Side-chain swaps in an antibody against a type III secretion protein

The target is a type III secretion protein from Alphaproteobacteria, possibly a single domain of it: MSRADTESAELLHSLGYIYMRSGQKGRGLVFLLIANRINPRDPGILRTLAAALIENGAGERALGALEQLMEIDADPSAHLLRARAFWILNDKQKAYRCFRDYLELRGAQ

The starting design is an antibody Fv: VH: QVQLVQSGAEVKKPGASVKVSCKASGYPFTSLVIHWVRQAPGQGLEWMGRIVAGNGKTKYAPRLQDRVTMTRDTSTSTVYMELSSLRSEDTAVYYCARMSYSDPDYWGQGTTVTVSS VL: DVVMTQSPLSLPVTLGQPASISCKSSQSLLFKNGISDLNWFQQRPGQSPRRLIYEASNRDSGVPDRFSGSGSGTDFTLKISRVEAEDVGVYYCMQRSLSPSTFGQGTRLEIK

In silico complex, binder last:
Amino acid sequence: MSRADTESAELLHSLGYIYMRSGQKGRGLVFLLIANRINPRDPGILRTLAAALIENGAGERALGALEQLMEIDADPSAHLLRARAFWILNDKQKAYRCFRDYLELRGAQ
Amino acid sequence: QVQLVQSGAEVKKPGASVKVSCKASGYPFTSLVIHWVRQAPGQGLEWMGRIVAGNGKTKYAPRLQDRVTMTRDTSTSTVYMELSSLRSEDTAVYYCARMSYSDPDYWGQGTTVTVSS
Amino acid sequence: DVVMTQSPLSLPVTLGQPASISCKSSQSLLFKNGISDLNWFQQRPGQSPRRLIYEASNRDSGVPDRFSGSGSGTDFTLKISRVEAEDVGVYYCMQRSLSPSTFGQGTRLEIK
Repeated sequence: MSRADTESAELLHSLGYIYMRSGQKGRGLVFLLIANRINPRDPGILRTLAAALIENGAGERALGALEQLMEIDADPSAHLLRARAFWILNDKQKAYRCFRDYLELRGAQ
Repeated sequence: QVQLVQSGAEVKKPGASVKVSCKASGYPFTSLVIHWVRQAPGQGLEWMGRIVAGNGKTKYAPRLQDRVTMTRDTSTSTVYMELSSLRSEDTAVYYCARMSYSDPDYWGQGTTVTVSS
Repeated sequence: DVVMTQSPLSLPVTLGQPASISCKSSQSLLFKNGISDLNWFQQRPGQSPRRLIYEASNRDSGVPDRFSGSGSGTDFTLKISRVEAEDVGVYYCMQRSLSPSTFGQGTRLEIK
């Protein structure tokens, strides 16, 4: 991956994040999808993309992004995002199990 | 995918300590919560405690908390269980296991610890 | 500590026949959403334990459908609809609802 590709992915990640914070969740998601295509194994992009997919109601696609993220980066917050994805999919049992994993990884349980 | 490989058998005298290792592979180490479970000869399973590999936080069974210490070494992807002031009743097979709420479990092969005078 | 009591402790079964194992907890395992975190483990001779059932009734991946779990609160059951030779071993219930996690004393399943 070239330096220009890395810089483009970083810019698109930042723009996607800004659009998500501004409530323009459709546009934010488009930028994050492009950023992910340029740099598909970047944990920061995957995390922001998963959150954007959840905000856009795309729970199954969010779970796919989170599966990739969890292979790379062990941050407990990925389990919280999984819980949110299952929640919007109305699978409350799986959401609760992911939340329990999150709490245990934090040392709270 | 997750693979847990434990250290070899130990023979100890009463009053000594034992430290059993559990090396993890096939998954990011800092994402693991490793539980320790023991099984005395001919007996059932007893939960001893768990350690969060990413931050080192522990929770111990109240019955053992004065004698058990769990640690980890992220550079070698290894967790350790140390049991002190050994008694003959501590003779058991000691297992490390990954037991999450949302994913399948994985168990080490077990480590036999024999405490005899 | 929550005491988990299994019955029977020894269960001789003829190949192809059903088997049923009971597990009773000393305290209710119900979460506010009506779910009990009750697990069933199988330990074949000479092997490490393996989880079969989680949350009382859900089979783990790769577990044959002849295994089923039921129950909530304090009373739980593991059933094997048709026992096979590979099912020989010791079965444990385990609760994770209350700290510390605790196991039943085990049920040894043997072929007659």

All structures and binding outcomes here come from computation, and none from measurement. Numbering is sequential along each chain. Antibody residues are marked heavy or light, and the rest belong to the target.

The antibody sits mainly along a charged target helix. In CDR-H3, heavy Y101 lies against R97, R100, D101 and E104, while heavy S102 hydrogen-bonds to R82 and D101. Light D37, light E55 and light R96 form salt bridges with R100, R97 and E104, respectively. CDR-H2 holds the target backbone between L105 and Q109, and heavy P28 meets E71. This design is the first running best.

What happens with V to D at heavy position 33 and V to M at heavy position 52? Both valines rest against L105, and the first also meets E104.

Prediction: The candidate ranks worse. The pose shifts, heavy D33 only grazes L105, and although heavy M52 reaches L105 and A108, CDR-H2 loses backbone hydrogen bonds to L105, R106 and Q109. A carboxylate probably fits poorly between a leucine and a glutamate, but the longer methionine may contribute.

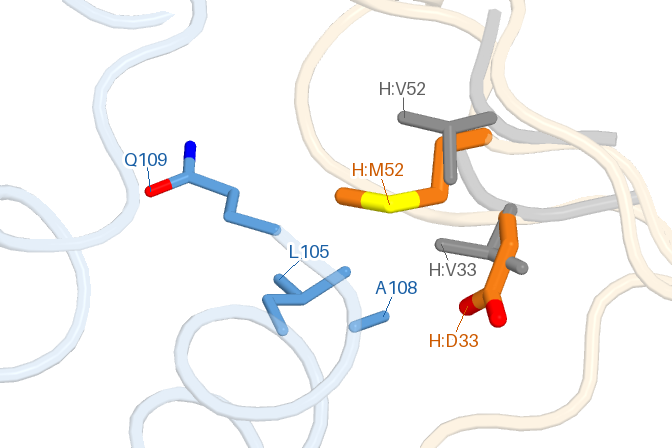
Heavy V33D and V52M near target L105, A108 and Q109, with the old binder laid onto the new pose, old side chains gray, new ones orange and target residues blue. Here and below, any dashes link polar atoms that lie close in one sampled model; the text follows the consensus of the predictions, so the two can differ.

Heavy Y101 lies along the helix and hydrogen-bonds to R100, while heavy D103 sits near the like charge of D101. How do Y to E at heavy position 101 and D to W at heavy position 103 fare?

Prediction: They rank far lower, with no reliable pose. Replacing a ring with an acid beside D101 and E104 plausibly costs more than removing the other repulsion gains, though the bulky tryptophan could also interfere.

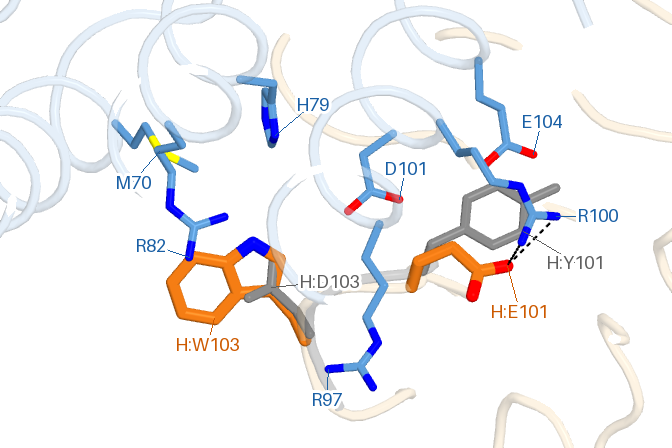
Heavy Y101E and D103W, with target residues including R82, R97, R100, D101 and E104.

What follows from N to D at heavy position 55 and S to G at heavy position 102? The asparagine bonds to the backbone of L105, and the serine to R82 and D101.

Prediction: Predicted affinity decreases sharply, and the placement becomes uncertain. Glycine has no hydroxyl and aspartate no amide, so lost hydrogen-bond donors at either site could be responsible.

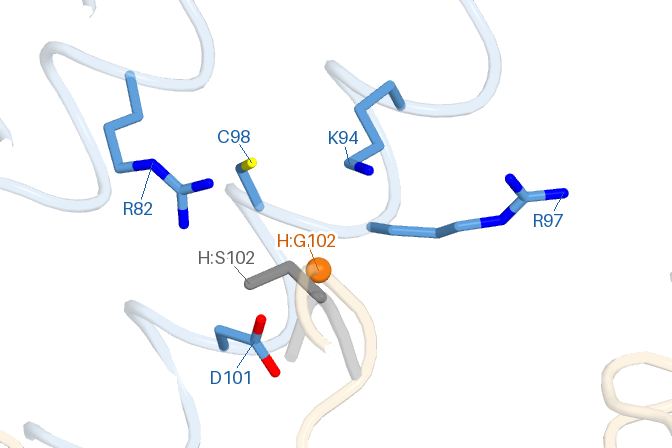
Heavy S102G, with target R82, K94, R97, C98 and D101.

Heavy S31 only brushes A74 and L105, whereas heavy S102 touches R97 besides bonding to R82 and D101. What about S to K at heavy position 31 with S to V at heavy position 102?

Prediction: This pair ranks far worse and yields no dependable pose. Valine cannot replace the hydroxyl's bond to D101, which suggests the serine matters, although the lysine's effect cannot be separated.

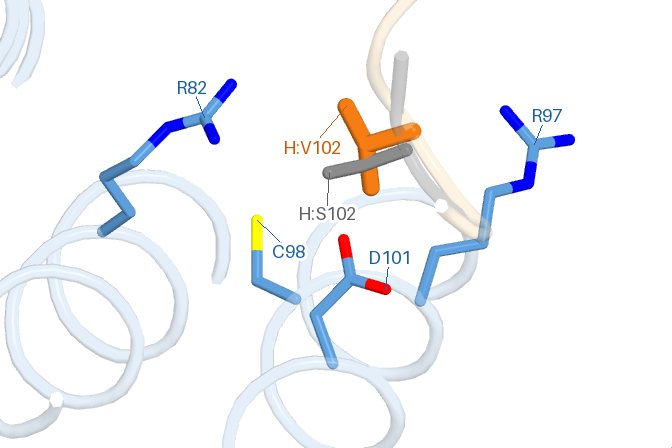
Heavy S102V, with target R82, R97, C98 and D101.

What does R to Y at heavy position 50 do, given that the arginine hydrogen-bonds to the backbone of Q109?

Prediction: The modelled interaction gets weaker. Tyrosine merely skims E104, and heavy K59 stops packing against Q109, though heavy S102 gains a backbone bond to K94. Arginine's reach and charge probably suit the end of the target chain better.

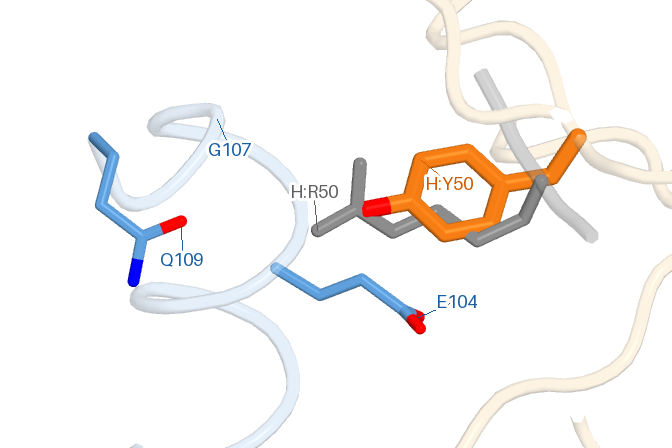
Heavy R50Y, with target E104, G107 and Q109.

Heavy N55 bonds to the L105 backbone, and heavy Y101 packs along the helix and bonds to R100. Where do N to T at heavy position 55 and Y to W at heavy position 101 leave the design?

Prediction: It ranks lower than the running best. Heavy T55 hardly reaches L105. Heavy W101 still lies against R97, R100 and D101 and gains a hydrogen bond to E104, but loses the R100 bond and the E104 packing. Losses at either site might explain the result.

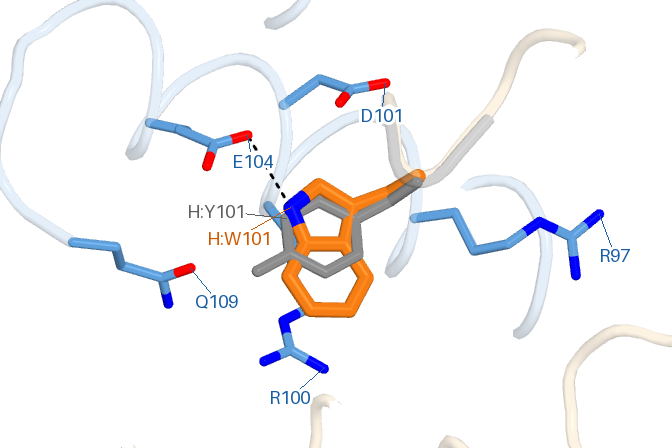
Heavy Y101W, with target R97, R100, D101, E104 and Q109.

And Y to W at heavy position 101 alone, replacing the same ring against R97, R100, D101 and E104?

Prediction: This also ranks worse. Tryptophan makes the same exchange of contacts, and light N33 gains Y96, but heavy K57 loses its bond to R106 and heavy K59 its packing against Q109. In this setting, the larger ring seems to disturb CDR-H2's hold.

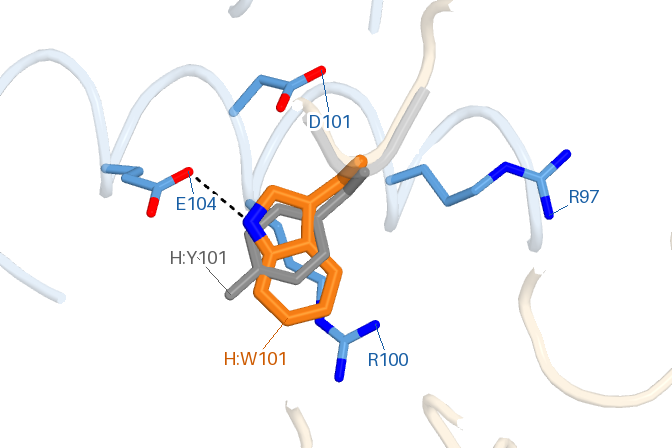
Heavy Y101W, with target R97, R100, D101 and E104.

How does Y to H at heavy position 101 compare, where the tyrosine's contacts include a bond to R100 and packing against E104?

Prediction: Predicted affinity decreases. Histidine gives up both of those interactions while still lying against R97, R100 and D101, and light D37 gains packing against R100. The smaller ring likely covers too little of the helix.

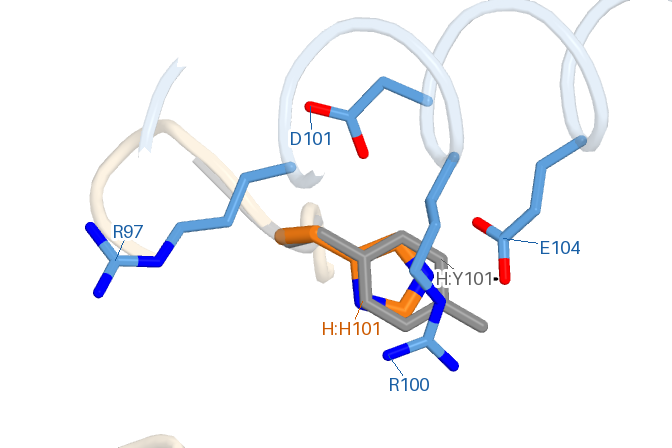
Heavy Y101H, with target R97, R100, D101 and E104.

In CDR-H1, heavy P28 rests against E71. What comes of P to L at heavy position 28?

Prediction: The candidate ranks higher and becomes the running best. Leucine keeps E71 and extends over I72 and the loop residues D73 and A74. Its longer nonpolar side chain probably covers surface that proline cannot reach.

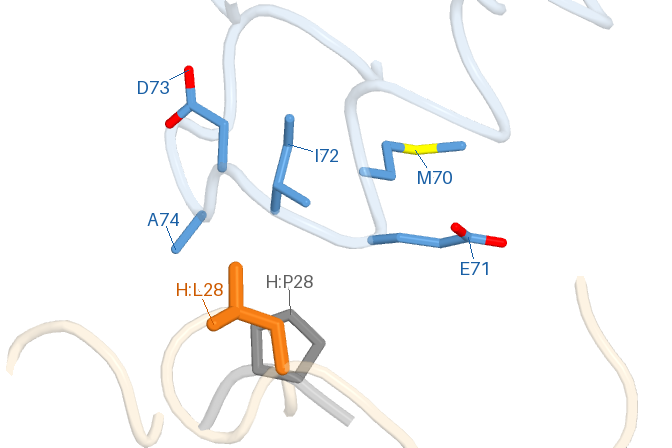
Heavy P28L, with target M70, E71, I72, D73 and A74.

With heavy L28 carried forward, heavy Y101 still lies against R97, R100, D101 and E104. What is the effect of Y to K at heavy position 101?

Prediction: The modelled interaction gets much weaker. The antibody adopts a different pose, in which the lysine offers only a backbone hydrogen bond to E104. A positive charge apparently cannot substitute for a ring here, perhaps because arginines accompany the target's acids.

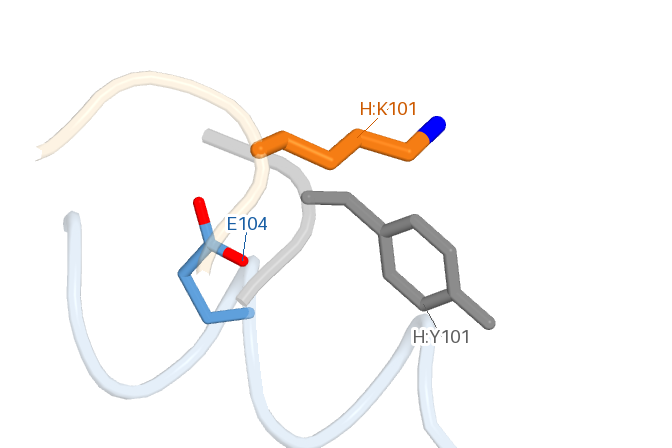
Heavy Y101K near target E104, with the old binder laid onto the new pose.

What about T to K at heavy position 30 with S to T at heavy position 100? The old residues make only glancing contact, with A74 and D101 respectively.

Prediction: Predicted affinity increases, and both swaps join the running best. The new residues remain just as peripheral, and heavy S102 loses its bond to R82. The contacts do not explain the gain, and neither swap can be credited alone.

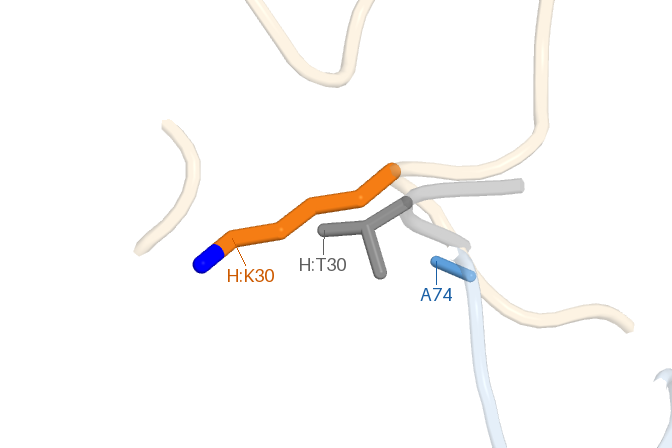
Heavy T30K, with target A74.

Heavy Y101 keeps its place along the helix, and light N33 grazes Y96. How do Y to W at heavy position 101 and N to K at light position 33 fare together?

Prediction: The pair ranks better, and both are carried forward. Heavy W101 packs against R97, R100, D101 and E104 and hydrogen-bonds to E104. Light K33 makes no lasting contact, but light K32 and light I35 now meet Y96. Heavy D103 no longer crowds D101, while light R96 loses its backbone bond to R100. Since tryptophan alone ranks worse in the starting design, its value probably depends on the new lysine, the swaps already retained, or both.

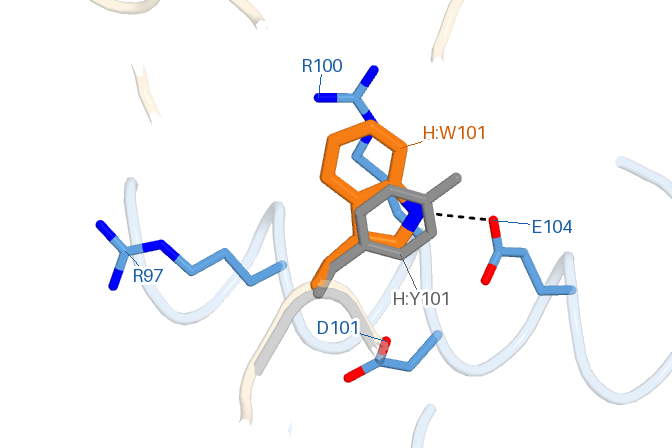
Heavy Y101W, with target R97, R100, D101 and E104.

What results from V to E at heavy position 33 and N to A at heavy position 55? The valine sits against E104 and L105, and the asparagine now bonds to the backbones of L105 and R106.

Prediction: The design ranks far lower, without a trustworthy pose. Glutamate may be repelled by E104, and alanine's side chain cannot hydrogen-bond, so both swaps are suspects.

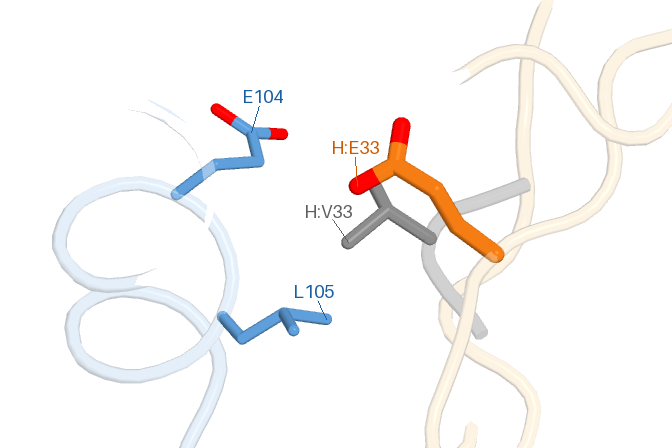
Heavy V33E, with target E104 and L105.

Light Y54, in the framework, brushes R97, and light E55 forms a salt bridge with it. What do Y to F at light position 54 and E to R at light position 55 do?

Prediction: There is a large decrease in predicted affinity, and no pose is convincing. The likeliest cause is the charge reversal facing R97, though the missing hydroxyl is not tested separately.

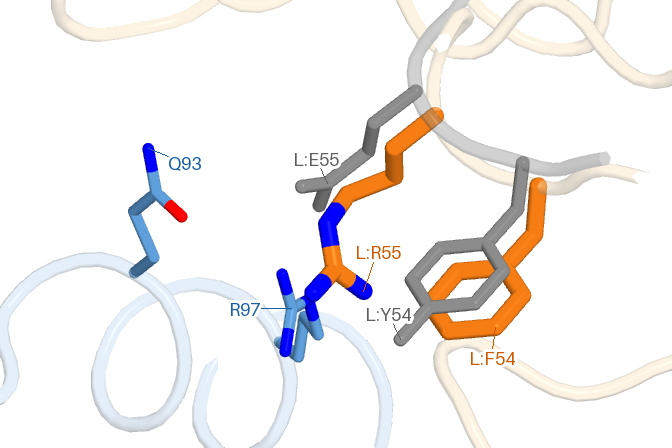
Light E55R and Y54F near target Q93 and R97, with the variant laid onto the earlier design's pose.

Heavy Y27 just reaches M70, and heavy R50 bonds to the Q109 backbone. How does Y to L at heavy position 27 with R to N at heavy position 50 compare?

Prediction: It ranks worse. Heavy L27 has no stable contact, and heavy N50 only skims E104. Heavy S31 gains A74, but heavy W101 loses its hold on E104 and heavy D103 again approaches D101. Losing the arginine's bond plausibly contributes, as with tyrosine at that position.

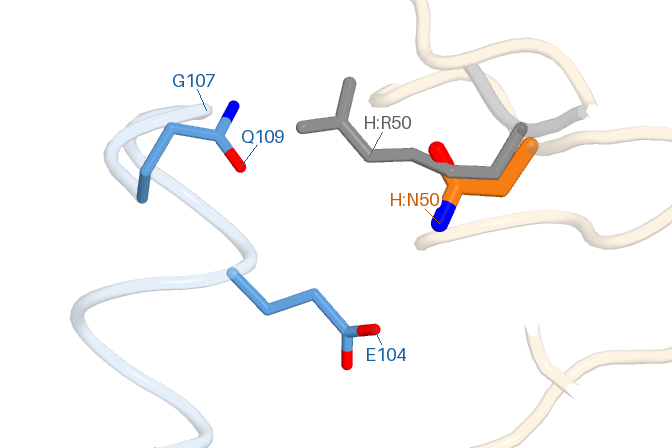
Heavy R50N, with target E104, G107 and Q109.

The overall best ranks far better than the start. It carries P to L at heavy position 28, T to K at heavy 30, S to T at heavy 100, Y to W at heavy 101 and N to K at light 33: VH: QVQLVQSGAEVKKPGASVKVSCKASGYLFKSLVIHWVRQAPGQGLEWMGRIVAGNGKTKYAPRLQDRVTMTRDTSTSTVYMELSSLRSEDTAVYYCARMTWSDPDYWGQGTTVTVSS VL: DVVMTQSPLSLPVTLGQPASISCKSSQSLLFKKGISDLNWFQQRPGQSPRRLIYEASNRDSGVPDRFSGSGSGTDFTLKISRVEAEDVGVYYCMQRSLSPSTFGQGTRLEIK

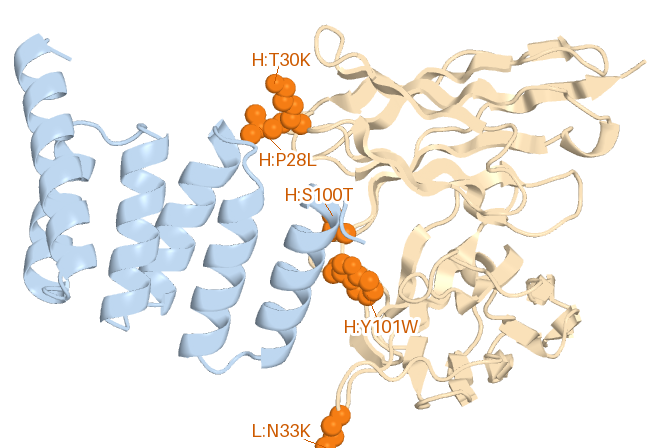
The final complex, with the target pale blue, the binder pale orange and side chains that differ from the start as orange spheres.

Against this target, the predictions favor a broad aromatic ring at heavy 101, covering the helix from R97 to E104: tyrosine in the starting setting, or tryptophan alongside the other retained swaps. Around it they favor keeping complementary charges, with light E55 facing R97, light D37 facing R100 and light R96 facing E104. The favored design also keeps hydrogen-bond donors, with heavy S102 for D101 and heavy R50, heavy N55 and heavy K57 for the target's terminal backbone. Packing comes from valines at heavy 33 and 52 against L105, leucine at heavy 28 across E71 to A74, and CDR-L1 against Y96.

The predictions disfavor histidine or a charged side chain at heavy 101, and replacing heavy R50. On the less certain evidence of paired swaps, they also disfavor acids at heavy 33, a positive charge at light 55, and giving up heavy N55 or heavy S102.